User: I have two sequences and want to learn what makes a better binder.
Target, a phosphocholine cytidylyltransferase family protein from Alphaproteobacteria (perhaps one domain of it): MVKVIILGAGQGKRLLPLTAEVPKALLDIGGRSLIGRQIDAFVACGVSEFAVVTGYAASRMEEALARIAHDKRIKIKTIFNPFFSVADNLASCWMARQEMKGEFIQVNGDNLFKADLVKILLAAPPAPVTVAINHKPAYDADDMKVMMDGDRLTEIGKTLPAETVNAEAIGFYIFRGDGAKAYVETLDGAMREPSGLKQWFPAAVGMLAKRIPIATVALDGVQWCEVDFPVDLQQARQLVSGW
Starting binder, a nanobody: QVQLVESGGGLVQAGGSLRLSCAVSGRTFSLNFLGWFRQAPGKEREFVAGIILSNGTTYVADSAKGRFTISRDNAKNSVYLQMDSLKPEDTALYYCAALQYIPLSYDEAIKFYWYWGQGTQVTVSS

Predicted structure:
Amino acid sequence: MVKVIILGAGQGKRLLPLTAEVPKALLDIGGRSLIGRQIDAFVACGVSEFAVVTGYAASRMEEALARIAHDKRIKIKTIFNPFFSVADNLASCWMARQEMKGEFIQVNGDNLFKADLVKILLAAPPAPVTVAINHKPAYDADDMKVMMDGDRLTEIGKTLPAETVNAEAIGFYIFRGDGAKAYVETLDGAMREPSGLKQWFPAAVGMLAKRIPIATVALDGVQWCEVDFPVDLQQARQLVSGW
Amino acid sequence: QVQLVESGGGLVQAGGSLRLSCAVSGRTFSLNFLGWFRQAPGKEREFVAGIILSNGTTYVADSAKGRFTISRDNAKNSVYLQMDSLKPEDTALYYCAALQYIPLSYDEAIKFYWYWGQGTQVTVSS
Repeated sequence: MVKVIILGAGQGKRLLPLTAEVPKALLDIGGRSLIGRQIDAFVACGVSEFAVVTGYAASRMEEALARIAHDKRIKIKTIFNPFFSVADNLASCWMARQEMKGEFIQVNGDNLFKADLVKILLAAPPAPVTVAINHKPAYDADDMKVMMDGDRLTEIGKTLPAETVNAEAIGFYIFRGDGAKAYVETLDGAMREPSGLKQWFPAAVGMLAKRIPIATVALDGVQWCEVDFPVDLQQARQLVSGW
Repeated sequence: QVQLVESGGGLVQAGGSLRLSCAVSGRTFSLNFLGWFRQAPGKEREFVAGIILSNGTTYVADSAKGRFTISRDNAKNSVYLQMDSLKPEDTALYYCAALQYIPLSYDEAIKFYWYWGQGTQVTVSS
């Protein structure tokens, strides 16, 4: 079965003061933590192996994850990123590189979703790399924009010219076999450059797109959200009350 | 069980200054955070500035950085918001807030219990 790697190192500074001493991943959303809900969704689809990159408030995260692993009878490995306060998330992915073998799904730690989204990911046609996407009428400055040629992702970034944008990338990335190997090589190469600590991992996906075909899977119409701001917490609680 | 009383609001011209005070009383030993929120008519309540009680670390929202300063007086159980270079956009009802965090038992999710003051009006005229 596929392994899931969750990027959970960040503080969530835009959720201050709630994250002043508590990581975003442990904030309560309708009686469950954000990270707990992410894990529940994958477990409901048969996933039993997880790696979680920690950083901010790592001891709290490690304690919570140990409790979840015991209660769900699953395997959760924690990977501490000591650079969490000075590096962007490319470094978090690089810290997890030993777990990036065979088939895995890399997941952003701020996404809220349920099992129906996970079923779409697990049912995606086999490809070395598959990026989850969403289509909108217009894209804003915060969106991780994507250029596509047919079904193939060709460029990814926040600053792509608006007239060239076909979709936005959603924080779910599937890697298999040679795609996983190429991603690790790309992460390692990027971290060896002076700028490596200040890159976000989609830059590595963009470099990878120049080497191998990258497939996409659409999440249009599926309920999910990102938790970045206090209003997102309110909306997340409303969303899960219907689940 | 915890009471928060704000003072220091009022009318001020753009470019002026105000100092808000919040007196905190009751069972304060369980509090994690003290700070200020504001709510303008028709808008959501938003965080302005605050202090972590365990270590004194301060946070100031981007909209207020360089203009507002938060401080506390442990002897008086009070927190202060010094507001300088005030703009008409700062017009709002300002609330003192305290935060207690409570771990839930089964997955260590953190629930927050809030204490709020009644608010003090700040009006910045152009």
Where does the nanobody sit?

Model: Mostly on a greasy strip of the target, P17, L18, V22, L26 and L27, with charged neighbours such as E21, D28, R32 and R67. CDR3 does most of the work: L99, Y101, I110, F112 and W114 cover the strip, while D107 and E108 form salt bridges with the target's R32 and R67. CDR2 adds I52, S54 and Y59 around A20 and E21. Binder residues are numbered straight along the chain. The structures and the verdicts on binding all come from computation; nothing here has been measured.

User: Round one is I52R + Y59D + D107R. What happens?

Model: In the starting design, I52 packs against the target's A20 and E21, Y59 against L16 and A20, and D107 pairs with R32, hydrogen-bonds to S33 and touches I68. The predicted effect of the change is strongly negative, so the starting design remains the working design. The model finds no reliable placement, leaving no new contacts to read. D107R probably hurts by setting positive charge near R32, but the three changes can't be separated.

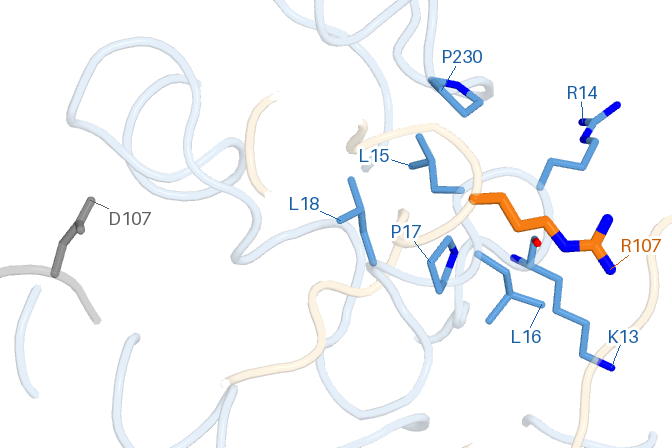
D107R laid onto the earlier pose, with the old side chain gray, the new one orange, and target residues K13 to L18 and P230 blue. Only one of the repeated predictions is pictured each time, with dashes for its possible hydrogen bonds; the text follows the consensus of the predictions, so the two can differ.

User: Next, F112E alone. F112 looks well buried.

Model: It packs on the target's L18, V22 and L27. Even so, F112E is strongly favored by the calculation and joins the working design. E112 still touches L18 and forms a salt bridge with the target's R237, while the binder's Y101 gains a hydrogen bond to the backbone of L18. The new pairing of opposite charges is a plausible part of the reason.

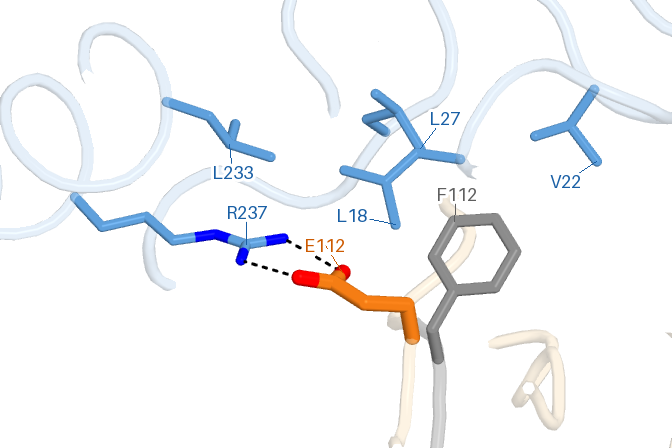
F112E, shown with target residues L18, V22, L27, L233 and R237.

User: Round three: F33V + I52T + Y106D?

Model: F33 and I52 both pack on the target's A20, F33 also on P17 and I52 also on E21; Y106 only grazes G31. Predicted binding is stronger, and all three changes are carried forward. T52 keeps its neighbours, V33 has only slight contact with P17 and A20, and D106 comes near R67 without a firm contact. The binder's F47 now also packs on L16. These contacts don't clearly explain the gain, and no single change can claim it.

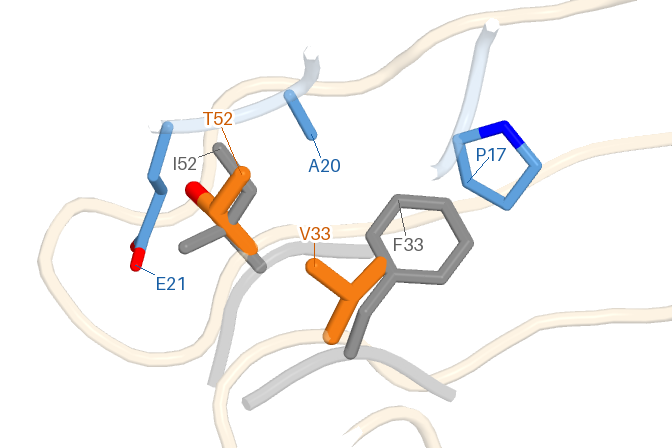
F33V and I52T, shown with target residues P17, A20 and E21.

User: Then D106E + E112M, which gives up the new salt bridge?

Model: Yes, E112's bridge to the target's R237 goes, while D106 has little to lose near R67. The prediction is level, so the working design stays. E106 packs on R32, M112 keeps L18, and D107 gains packing on S33 and I68, though Y101 loses its packing on L18. Gains and losses may offset each other; the R237 bridge, at least, doesn't look indispensable.

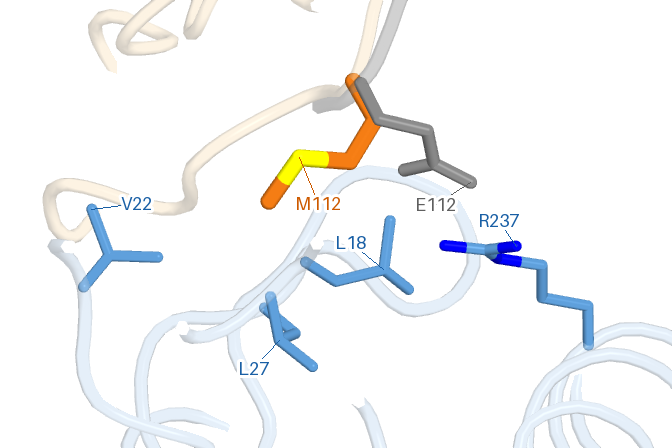
E112M, shown with target residues L18, V22, L27 and R237.

User: Round five is L99S + L104M.

Model: L99 packs on the target's L18, and L104 on D28 and G31. The pair comes out far behind in the prediction and is dropped. No dependable pose remains. A likely contributor is L99S, which puts a small polar side chain against a greasy leucine, but L104M was not tested separately.

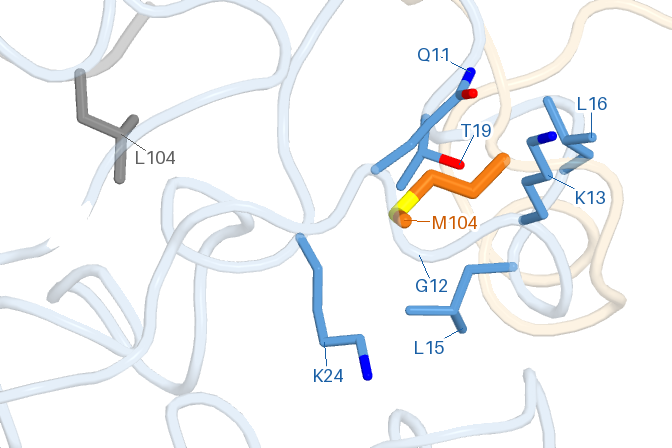
L104M laid onto the earlier pose, with target residues Q11, G12, K13, L15, L16, T19 and K24.

User: And K111L by itself?

Model: K111 makes only slight contact with the target's D28. The change is predicted to make no real difference, so K111 stays. L111 does pack on D28, but a greasy side chain can't pair with an acid's charge, which may be why the extra contact earns nothing.

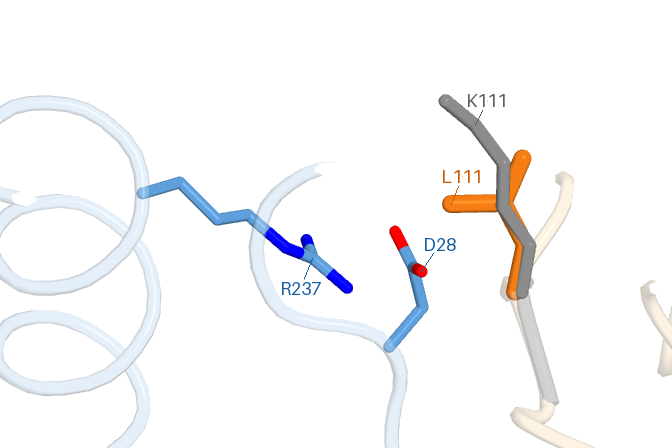
K111L, shown with target residues D28 and R237.

User: Round seven: V33L + S105E + D107W?

Model: V33 lightly touches the target's P17 and A20, S105 has no lasting contact, and D107 hydrogen-bonds to the backbone of S33. Together the changes are strongly disfavored by the calculation, and the working design is kept. The binding pose is lost. D107W is a reasonable suspect, since it swaps a compact acid for a bulky, uncharged ring beside R32, but the round can't prove it.

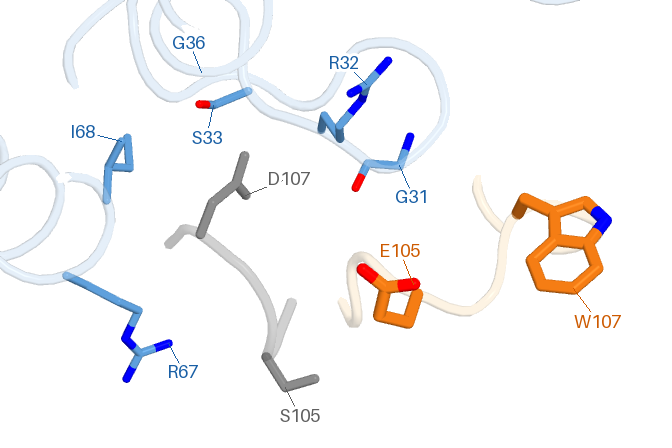
S105E and D107W laid onto the earlier pose, with target residues G31, R32, S33, G36, R67 and I68.

User: What about Y59N + A109L?

Model: Y59 is busy: it packs on the target's L16 and A20 and hydrogen-bonds to Q11 and to the backbone of A20. A109 packs on D28, R32 and S33. Predicted binding is much weaker, so neither change is kept. Again the model can't place the binder with confidence. Asparagine lacks tyrosine's ring, and leucine is bulkier than alanine; either could be to blame.

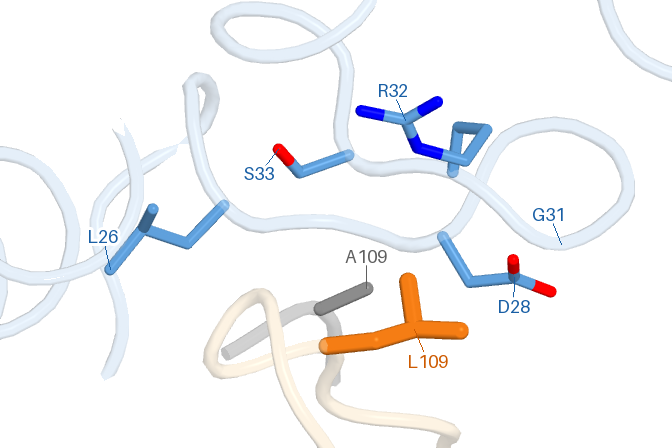
A109L, shown with target residues L26, D28, G31, R32 and S33.

User: Round nine, L53F, a bigger greasy residue in CDR2?

Model: L53 sits at the edge, just reaching the target's E21. The prediction hardly moves, and L53 is retained. F53 reaches E21 no better, so the added ring probably finds nothing to cover.

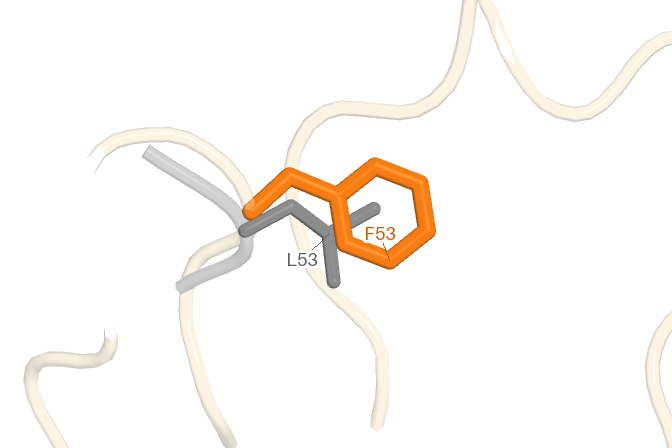
L53F, where no target residue lies close enough to be drawn.

User: Now S54R + E112S. Could the arginine pair with E21?

Model: It could in principle. S54 already hydrogen-bonds to the target's E21, and E112 packs on L18 and bridges to R237. The calculation calls it even, so the working design is unchanged. R54 only skims E21, with no salt bridge, and S112 only skims L18. Y101 gains a hydrogen bond to the backbone of P17, which may make up for some of the loss.

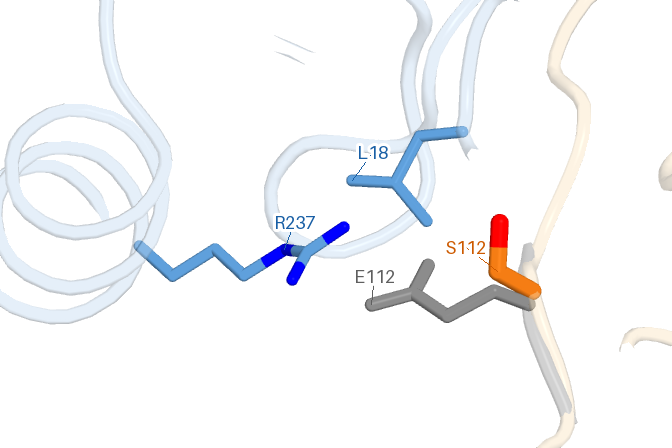
E112S, shown with target residues L18 and R237.

User: Round eleven is Y101A + K111L.

Model: Y101 packs on the target's L18, E21 and V22 and hydrogen-bonds to the backbone of L18, A20 and E21; K111 still only brushes D28. The pair is predicted to diminish binding severely and is rejected, with no believable pose left. Because K111L alone was neutral, suspicion falls on Y101A, which removes a large aromatic side chain from the middle of the contact.

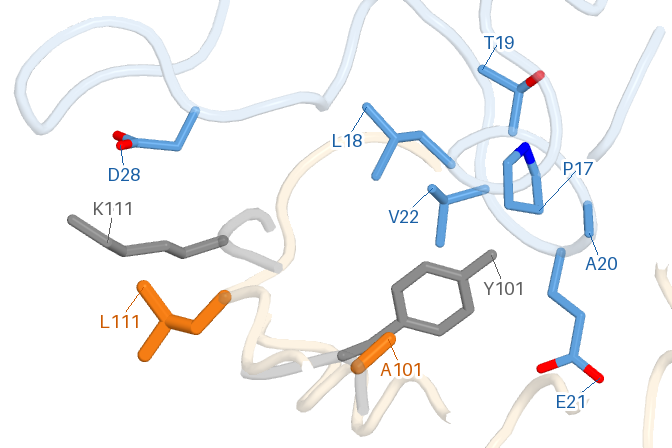
Y101A and K111L laid onto the earlier pose, with target residues P17 to V22 and D28.

User: Try a gentler version: Y101F + E112Y?

Model: This keeps a ring at 101 but gives up E112's charge near the target's R237. It comes out behind in the prediction, though not drastically, and isn't adopted. F101 packs on L18 and V22 but loses E21 and all the hydrogen bonds. Y112 packs on L18 and L27 and hydrogen-bonds to R237; L99 gains P17 and I110 gains L26. The lost polar contacts may outweigh the new packing, but the two changes aren't separated.

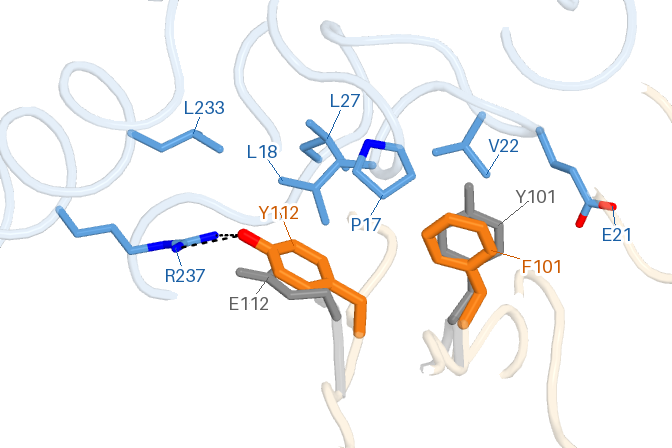
Y101F and E112Y, shown with target residues P17, L18, E21, V22, L27, L233 and R237.

User: Round thirteen, D106W alone?

Model: D106 has only a faint contact with the target's R67. The predicted effect is strongly negative, so D106 stays. No trustworthy pose survives. So little contact was at stake that its loss can't explain the drop; tryptophan's bulk is the likelier problem.

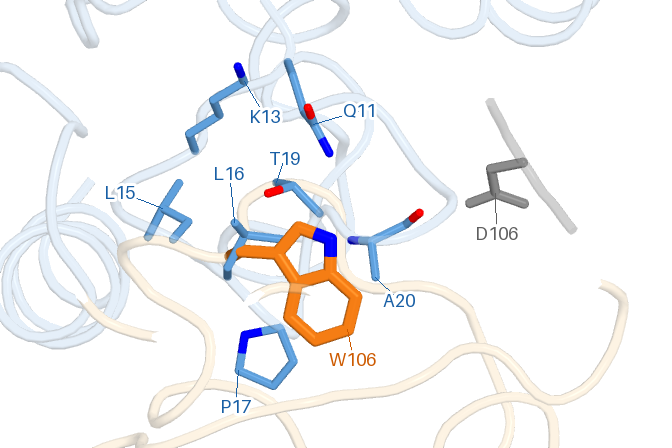
D106W laid onto the earlier pose, with target residues Q11, K13, L15, L16, P17, T19 and A20.

User: Then E108G + K111H. Doesn't that throw away a salt bridge?

Model: It does: E108 pairs with the target's R67 and packs on it and A64, while K111 merely grazes D28. Still, the pair is predicted to boost binding, and both changes enter the working design. G108 keeps only light contact with L26, A64 and R67. H111 packs on D28 and hydrogen-bonds to it, and D107 gains I68. The firmer hold on D28 may compensate for the lost bridge, but credit can't be divided.

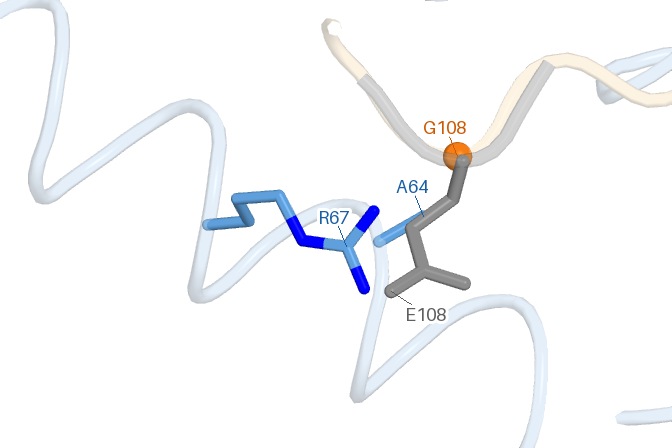
E108G, shown with target residues A64 and R67.

User: Round fifteen: L99V + D106K + G108S?

Model: L99 packs on the target's L18; D106 and G108 have only light contacts, both including R67. Predicted binding is essentially unchanged, and the working design stands. V99 loosens its hold on L18, K106 packs on R32, and S108 packs on A64 and hydrogen-bonds to R67. Meanwhile D107 trades its side-chain hydrogen bonds at S33 for one from its backbone, gains G36 and comes near the like-charged D40, and Y101 loses its bond to A20's backbone. These shifts may roughly cancel.

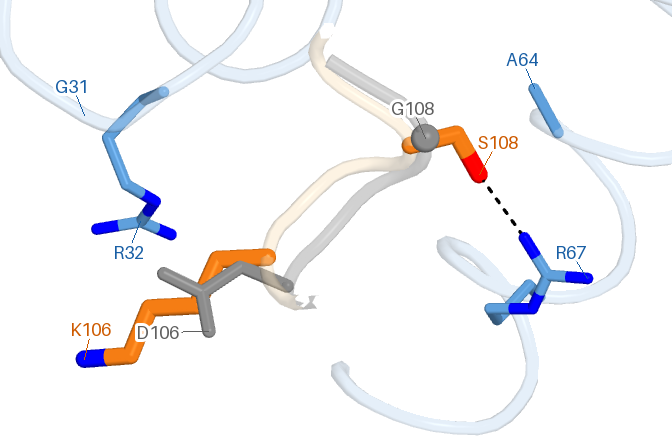
D106K and G108S, shown with target residues G31, R32, A64 and R67.

User: Last, Y101F + I110V + H111S?

Model: Y101 has the packing and backbone hydrogen bonds described before; I110 packs on the target's V22 and shares backbone hydrogen bonds with L26 and D28; H111 holds D28. The outcome is a tie, so nothing is carried forward. F101 keeps its packing but not its hydrogen bonds, V110 keeps everything, and S111 keeps only packing. L99 gains P17, while T52 loses A20 and Y59 loses Q11. Keeping the ring at 101 may be what limits the damage.

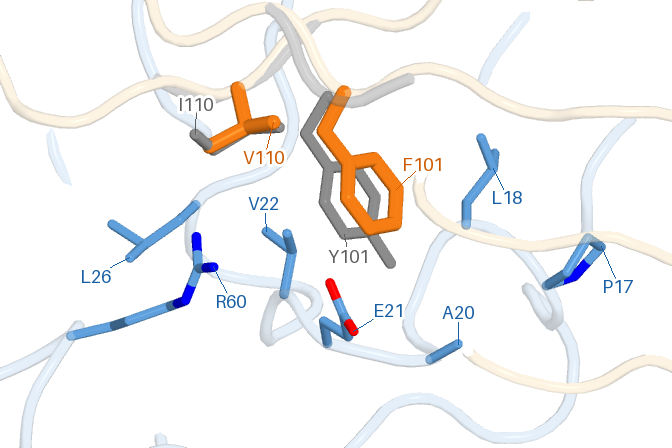
Y101F and I110V, shown with target residues P17, L18, A20, E21, V22, L26 and R60.

User: So which design finishes on top?

Model: The one from round fourteen, predicted to bind far better than the start. It carries F33V, I52T, Y106D, E108G, K111H and F112E.
Final design: QVQLVESGGGLVQAGGSLRLSCAVSGRTFSLNVLGWFRQAPGKEREFVAGITLSNGTTYVADSAKGRFTISRDNAKNSVYLQMDSLKPEDTALYYCAALQYIPLSDDGAIHEYWYWGQGTQVTVSS

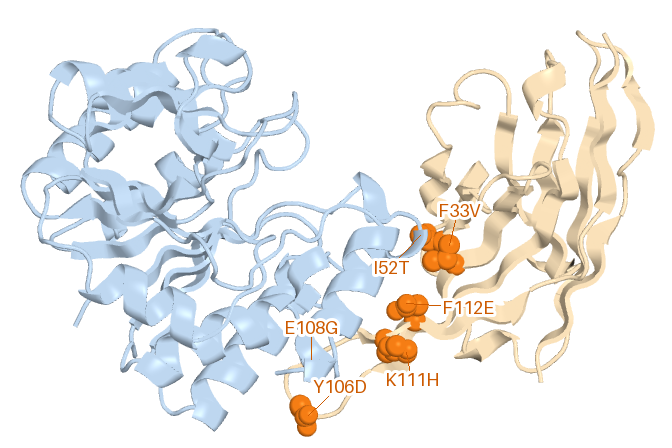
The whole final complex, target pale blue and binder pale orange, with the changed side chains as orange spheres.

User: What does this target want from a binder?

Model: The predictions favor an aromatic residue at 101 over the target's L18 and V22: alanine there fell in a pair, while phenylalanine tied in one combination and lost in another. They favor keeping Y59 against L16 and A20, a greasy residue at 99 facing L18 (valine held level in company, serine did not), and I110 or a similar valine near V22. They also favor a compact acid at 107 beside R32 and S33, and small A109, though the failures at 59, 107 and 109 all came in combinations.

Position 112 is more forgiving. Glutamate, near R237, clearly beats phenylalanine, yet methionine and serine tied in pairs, so the salt bridge is helpful at most, not proven essential. At 111, histidine suits D28 and arrived with a gain shared with E108G. At 106, acids and lysine are tolerated, but tryptophan is not.

What to avoid, on these predictions, is bulk at 106, and probably positive charge or a large ring at 107 and the loss of the ring at 101. More contact alone is no guarantee: K111L gained some and changed nothing.